How does a protein grip a surface that mixes charged side chains with greasy ones? Burying a hydrophobic group is usually rewarded, but a charge or backbone amide stripped of water needs a new partner. That is the problem posed by this site on the transcriptional regulator TrmB, and our binder is a nanobody, numbered sequentially along its chain. All structures and effects on binding described here come from prediction, with no laboratory measurement behind them.

The target: MIDFACKEFEIDAVVKCSLNLTRADLQILKYFIENDEKYHTAENISTSLNFDLSTAQKTVKKLHEKQILIRLQSNLDGGGYVFVYKVKSKKEIKDIIMSTVQSWIRRLENELEIWADDK

The starting nanobody: QVQLAETGGGLVQPGGARTLSCAASESISGLLIGGWYRQAPGKPRELVAEIFLDNEIAYGDSLKGRFTISRDNAANTVNLQMNNLAPEDTALYYCNAHEPEEGKVDDYWGQGTQVTVSS

Backbone model:
Amino acid sequence: MIDFACKEFEIDAVVKCSLNLTRADLQILKYFIENDEKYHTAENISTSLNFDLSTAQKTVKKLHEKQILIRLQSNLDGGGYVFVYKVKSKKEIKDIIMSTVQSWIRRLENELEIWADDK
Amino acid sequence: QVQLAETGGGLVQPGGARTLSCAASESISGLLIGGWYRQAPGKPRELVAEIFLDNEIAYGDSLKGRFTISRDNAANTVNLQMNNLAPEDTALYYCNAHEPEEGKVDDYWGQGTQVTVSS
Repeated sequence: MIDFACKEFEIDAVVKCSLNLTRADLQILKYFIENDEKYHTAENISTSLNFDLSTAQKTVKKLHEKQILIRLQSNLDGGGYVFVYKVKSKKEIKDIIMSTVQSWIRRLENELEIWADDK
Repeated sequence: QVQLAETGGGLVQPGGARTLSCAASESISGLLIGGWYRQAPGKPRELVAEIFLDNEIAYGDSLKGRFTISRDNAANTVNLQMNNLAPEDTALYYCNAHEPEEGKVDDYWGQGTQVTVSS
């Protein structure tokens, strides 16, 4: 119990763990945060960070599903469309992380209560 | 190439109101997002509000309720109504727009207009 509480809170590890991110996901999220005024395509991310396009596409989909990224559809000249993504604020990301951790704490408390009562 | 020009800055008394206007050199009906950012001295630039092509609006974290963004396609402007201004709202206010192109998103900024709220 105390060993967990004594560990250093390193923000990258907290974000990665609480959002269930891979190393690549975290790198891409940090790039979005460092460029929080810009919209990006998955192709932009792939090129900028030298990831396979499929990796960039999986990550932006995942981050959007977790409500970390705003996604918009834009129509292209000549037909078709593209999705563009932008990160929400750090405050919004903090709220999502806190909600996730609080939900986990509530589940942990329930499981420990059941376990403690089991004879 | 899109050029953006901000107007409406100046000195304002606490509790006052002010409207900023952003005029675009090309039609804003084709731009992805028209928005406003601000930067106070010694602080990073932050989102105030954005209005999307479908007229959905995103506000910055602490600004909801006091500030309203609107689009006037006939006047080719994106306007920011600011109410109940406080000294904390003193900043250089920037107009911003995004335009998706083939494989990229072009980013346009105005030069900024100063709003100063007397303390």

At the outset, the binder's I33, H98 and V105 gather around target Y39, while I33 and F52 touch target L72. Binder E50 hydrogen-bonds to Y39 and forms a salt bridge with target K86. From the framework, Y37 also bonds to K86, R45 pairs with target E37, and D61 bonds to target S89. Each design modifies the best so far, which we call the working design.

What does H98Q, in CDR3, do? It is predicted to be strongly deleterious. The histidine lies against target Y39, and with glutamine the model finds no reliable placement for the binder. Losing ring-to-ring contact may be costly in this setting.

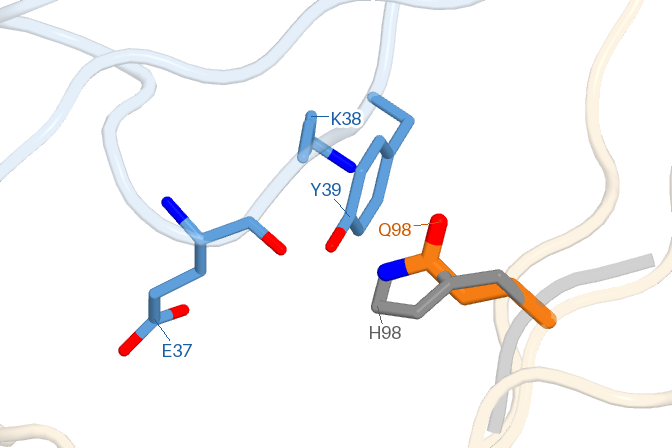
H98Q, overlaid on the earlier pose near target E37, K38 and Y39, with the old side chain gray, the new one orange and target residues blue. In every panel, a dashed line is a polar contact in that particular model; a bond that most other predictions lack is treated as absent in the text.

And L53Q, in CDR2? The modelled interface improves. The leucine has no lasting target contact, whereas glutamine brushes target Q73, S74 and N75. An amide plausibly suits this polar edge better than a hydrocarbon, and the mutation is kept.

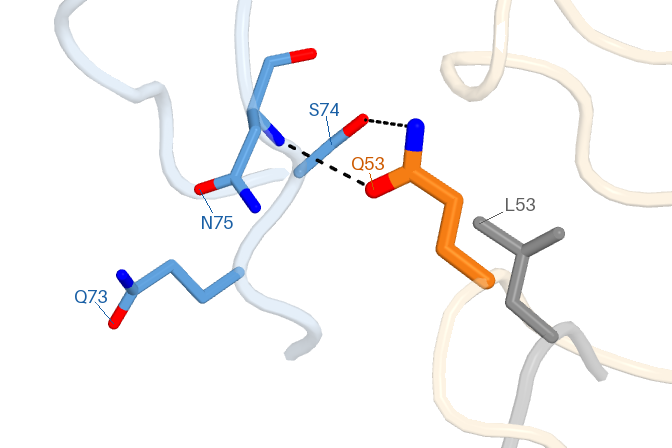
L53Q beside target Q73, S74 and N75.

What about G30E in CDR1 with G103F/V105L/D107K in CDR3? The calculation heavily disfavors them, and no trustworthy complex emerges. Binder V105 had rested on target Y39, H40 and V84, G103 had skimmed T41, E43 and N44, and G30 had no steady partner. D107K also turns a salt bridge with target K38 into a likely repulsion, though blame cannot be apportioned.

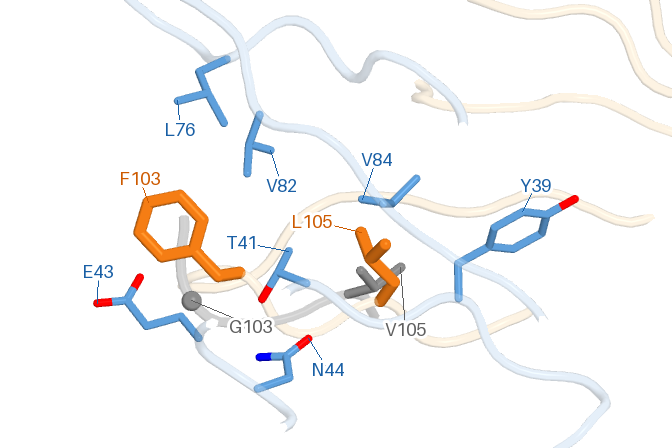
V105L and G103F near target Y39, T41, E43 and V84.

Does L31A, in CDR1, matter? Predicted binding is sharply reduced. Neither side chain holds onto the target, and the only change elsewhere, binder D61 parting from the like-charged target E92, should if anything help. The contacts do not explain this result.

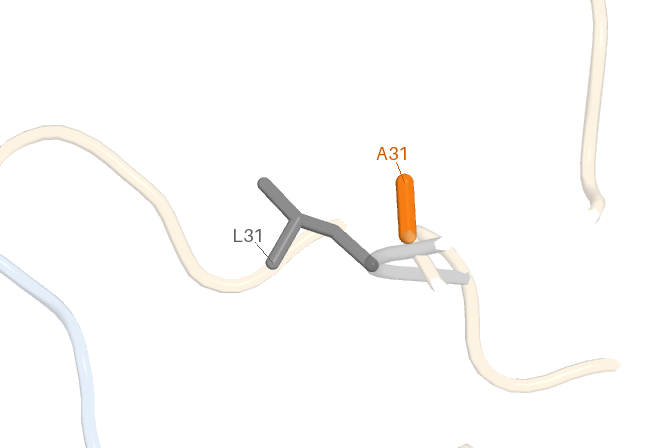
L31A, with the old binder overlaid on the new pose and no target residue near enough to draw.

How does I33Y, also in CDR1, fare? It is predicted to be very deleterious. Isoleucine touches target Y39 and L72, but with tyrosine the binder has no dependable pose. The phenol ring may simply be too large for the space.

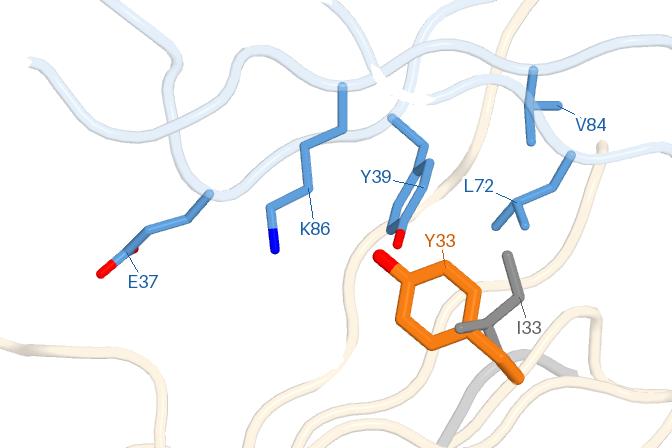
I33Y overlaid on the earlier pose, with target Y39, L72, V84 and K86.

What comes of D54N, in CDR2? The calculation favors it, and it joins the working design. Neither residue makes a steady target contact, so there is no direct explanation. Removing a negative charge might help through the loop's shape or through longer-range electrostatics.

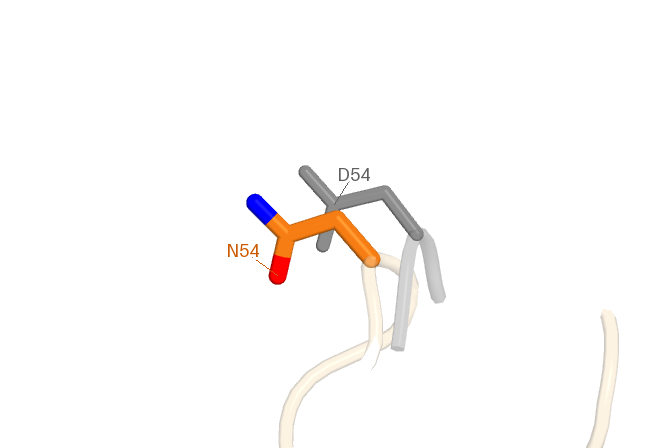
D54N, with no target residue close enough to be shown.

Suppose CDR3 takes H98Q/P100L/E102G/K104E together? Predicted binding is improved, and all four are carried forward. Where histidine leaned on target Y39, Q98 hydrogen-bonds to the backbone of E37 and Y39 and lies along K38. Binder Y37 and V105 also gain hydrogen bonds to this target loop, although I33 leaves target L72. L100 lightly reaches target T41, L76 and V82 as well as the S74 that proline grazed, while positions 102 and 104 contribute little contact.

H98Q alone was disfavored in an earlier background, so its effect appears to depend on its company. Perhaps the altered loop lets the amide reach the target backbone.

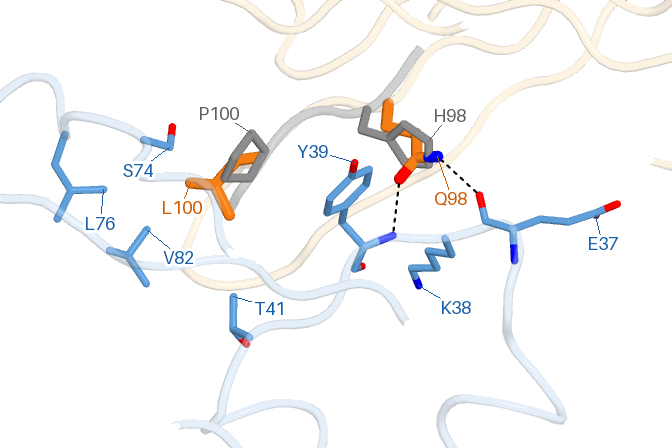
H98Q and P100L with target E37, K38, Y39, S74, L76 and V82.

What happens with L32Y/F52P/Q98F/L100F, spread over all three CDRs? The modelled interface deteriorates badly, leaving no credible binding arrangement. Binder L32 had touched target V84, F52 had covered L72 and Q73, and L100 had sat loosely near V82. Phenylalanine cannot make the side-chain hydrogen bonds of Q98, and the added rings may crowd the site.

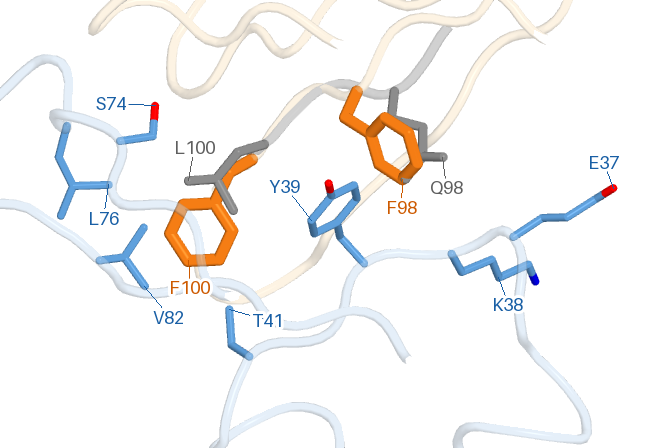
L100F and Q98F near target E37, K38, Y39 and V82.

And I33M/E50L/F52M/G103K? This design is strongly disfavored, and the model cannot place it with confidence. The mutations disturb binder I33 on target Y39, F52 on L72, and G103, whose backbone bonds to T41. E50L is a natural suspect, since leucine can neither hydrogen-bond to target Y39 nor balance the charge of K86.

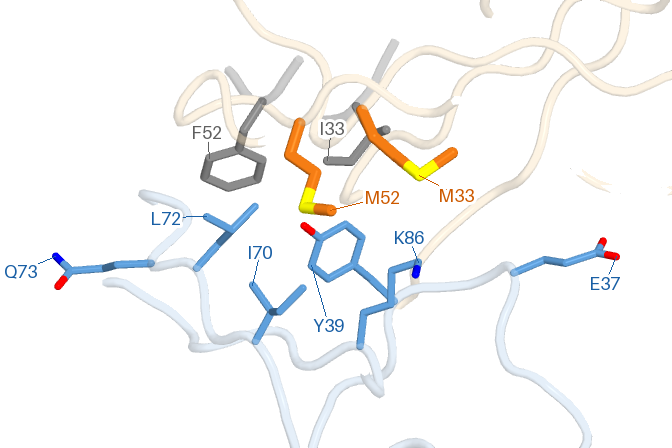
F52M and I33M near target Y39, L72 and Q73.

Can CDR3 accommodate V105P? Predicted binding falls steeply. Valine lies against target K38 and Y39 and makes a backbone hydrogen bond to K38. Proline touches Y39 and N44, but that bond is gone, as is the one from binder G103 to target T41. With no amide hydrogen and a rigid ring, proline probably upsets how this stretch of backbone meets the target.

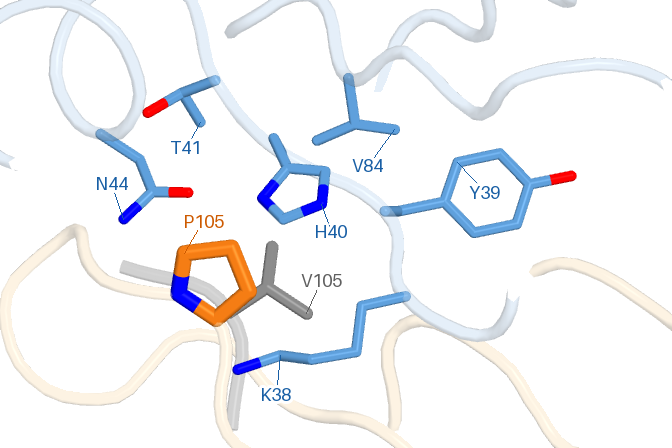
V105P with target K38, Y39, T41 and N44.

What should we expect from E50Y/F52K in CDR2 with Q98V/D107Q in CDR3? The set is predicted to be deleterious. The binder shifts, and Y50 meets target I70 in place of Y39 and K86. K52 stays against target L72 and bonds to the backbone of R71. V98 touches target Y39 without the former hydrogen bonds, while Q107 moves from the fringe of K38 to bond with the E37 backbone. These new contacts apparently fail to repay the lost ones.

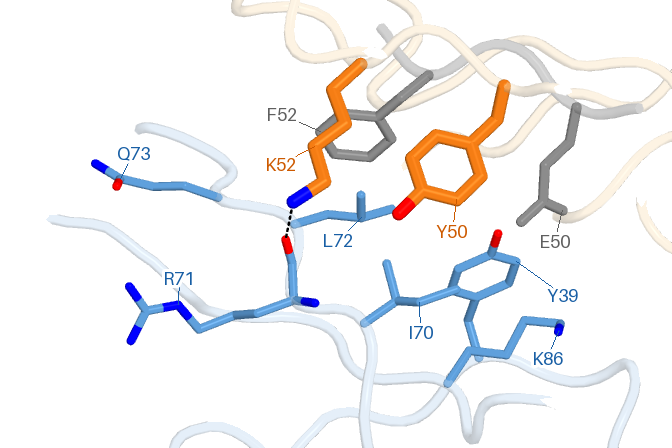
F52K and E50Y with target Y39, I70, R71, L72 and K86.

Where does I33V/E50D/F52P/L100M leave us? Predicted binding is essentially unchanged, so the working design stands. V33 still touches target Y39, P52 still touches L72, and M100 settles against S74. D50 loses Y39 but preserves the salt bridge to K86, suggesting that the charge is the more important part of this position's job. Binder Q53 and N54 gain contacts as Y37 and G103 lose hydrogen bonds, so gains and losses may be cancelling.

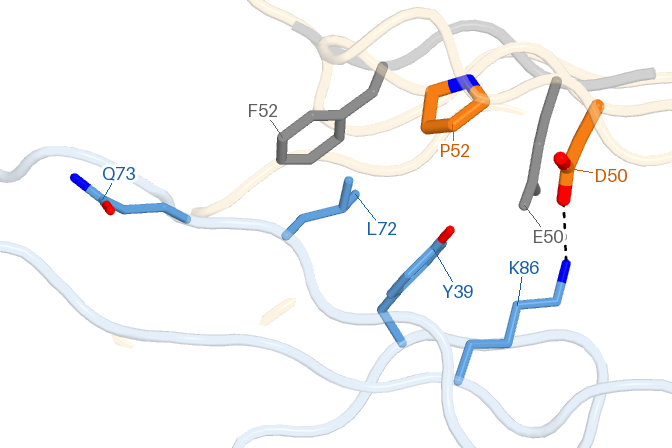
F52P and E50D with target Y39, L72, Q73 and K86.

How about the conservative-looking I33L/E50Q/V105I/D107N? The calculation disfavors it by a wide margin and offers no convincing pose. Binder I33 and V105 both border target Y39, where a change of shape may matter, and D107 had only grazed K38. Glutamine resembles E50 in size but cannot form its salt bridge to K86, which is a possible cause.

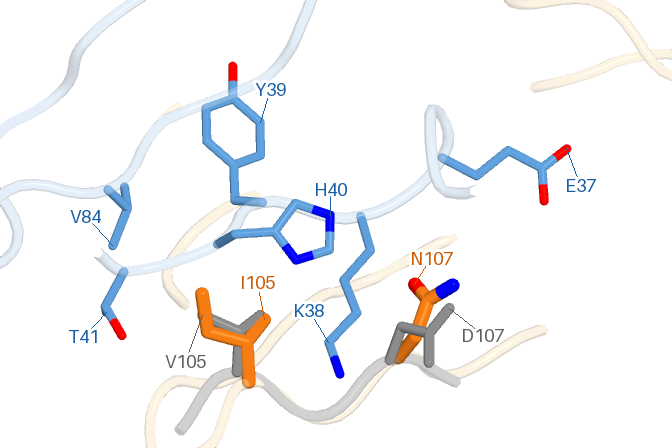
V105I and D107N near target E37, K38 and Y39.

What if CDR1 is trimmed by I33A? The modelled interface deteriorates. Alanine hardly reaches target Y39, which the isoleucine had contacted firmly. Binder L32 and F52 move against the tyrosine, and F52 lets go of target Q73. In this background, the neighbors seem unable to make up for the missing carbons.

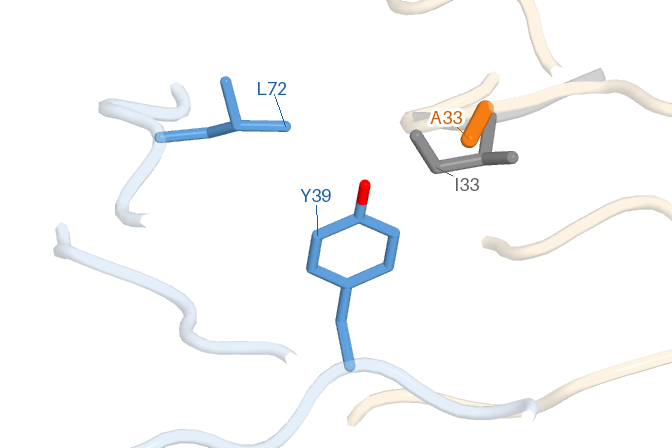
I33A beside target Y39 and L72.

What is the verdict on L32I/F52L/A58I/G103R? These mutations are predicted to be beneficial and enter the working design. I32 keeps target V84 and adds L72. L52 retains L72 while releasing Q73, binder N54 joins it on L72, and I58 reaches target I70, which alanine did not. Branched aliphatic side chains are a sensible match for these greasy strand residues. Meanwhile R103 preserves the backbone bond to target T41 and adds a salt bridge to E43. No single mutation can claim the gain.

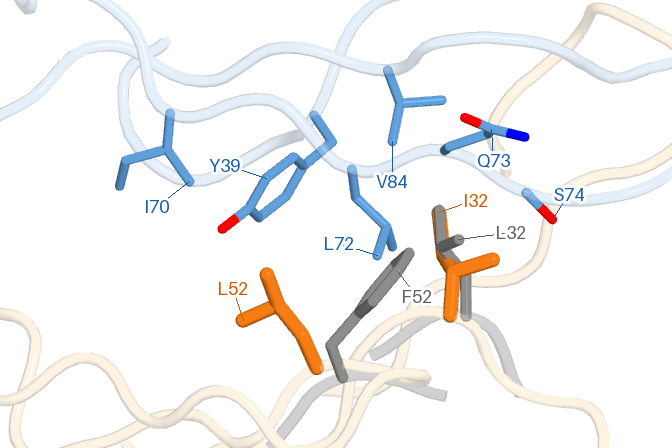
F52L and L32I with target Y39, I70, L72 and V84.

Now what of N96K, at the base of CDR3? Predicted binding is greatly reduced. Asparagine only skims target E37, whereas lysine hydrogen-bonds to its backbone. But binder Q98 loses its own bond to that backbone, and V105 slips off target K38. The long, charged side chain seems to displace a better arrangement.

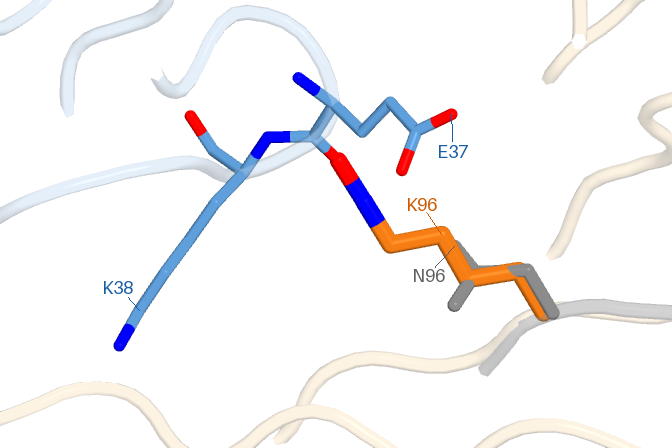
N96K beside target E37 and K38.

How does the model judge E50I/I58V/N96M/G102F? It is strongly disfavored. I50 retains only faint contact with target Y39 and K86, and V58 falls short of I70. M96 and F102 touch the target as lightly as their predecessors. In the framework, binder Y37 loses its bond to K86, and D61 leaves target S89 and K91. Stripping K86 of its polar partners is a likely contributor, which some new CDR3 contacts do not offset.

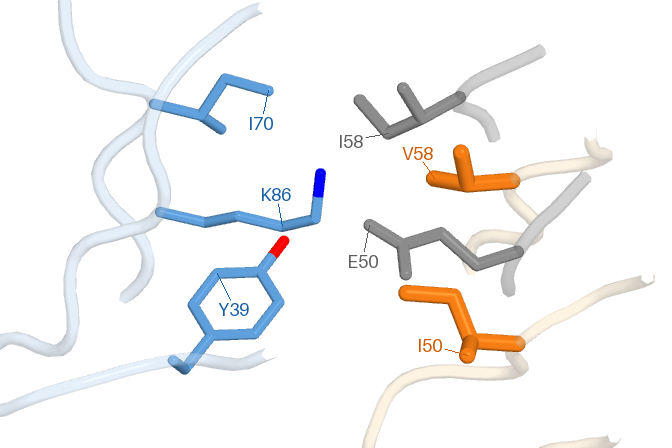
E50I and I58V with target Y39, I70 and K86.

What does I33A do in the present working design? It is predicted to be neutral and is not adopted. This time alanine keeps contact with target Y39, and binder I32 also closes in on the ring. The changed neighbors may make a long side chain at 33 less necessary than before.

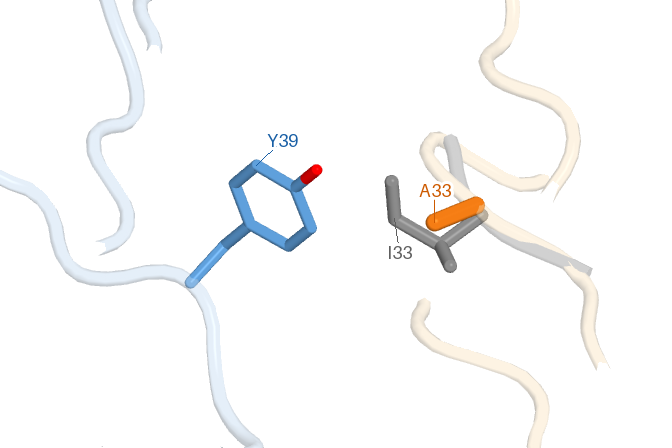
I33A next to target Y39.

And Q53S/Q98Y/R103Y/V105W? The modelled interface deteriorates severely, with no reliable complex to inspect. The mutations replace Q53, which now hydrogen-bonds to target S74, and remove the Q98 amide and the R103 charge that faces target E43. Tryptophan at 105 may also be too bulky beside target K38 and Y39.

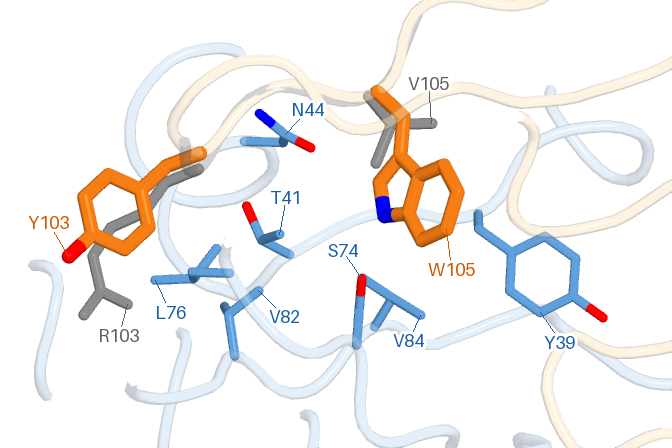
V105W and R103Y near target Y39, T41, N44 and V82.

The best design overall therefore carries L32I/F52L/L53Q/D54N/A58I/H98Q/P100L/E102G/G103R/K104E. Its predicted binding is far better than that of the start, and the model is confident of its interface.

Its sequence: QVQLAETGGGLVQPGGARTLSCAASESISGLIIGGWYRQAPGKPRELVAEILQNNEIIYGDSLKGRFTISRDNAANTVNLQMNNLAPEDTALYYCNAQELEGREVDDYWGQGTQVTVSS

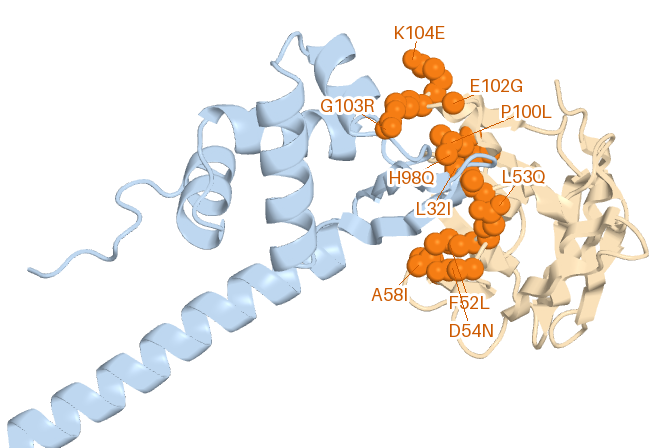
The final complex, with the target pale blue, the binder pale orange and side chains that differ from the start as orange spheres.

So what does this target want? The predictions favor an acidic side chain at binder position 50, facing target K86 alongside framework Y37. Every design lacking that charge fares worse, though each has other mutations too. Along the target loop from E37 to T41, they favor hydrogen bonds from Q98, given the accompanying CDR3 mutations, and from the backbone at 103 and 105. Target Y39 is best flanked by modest aliphatic residues, valine at 105 and isoleucine at 33, where smaller residues pass in some backgrounds.

On the strands, the favored design sets branched hydrocarbons at 32, 52, 58 and 100 against target I70, L72, V82 and V84. Around the edge, it has neutral amides at 53 and 54, R103 paired with target E43, and R45 paired with target E37. The calculations argue against tyrosine at 33, proline at 105, lysine at 96, alanine at 31 and, less directly, aromatic bulk in CDR3. They also caution against trading established hydrogen bonds for a new contact, and against judging a mutation apart from its neighbors.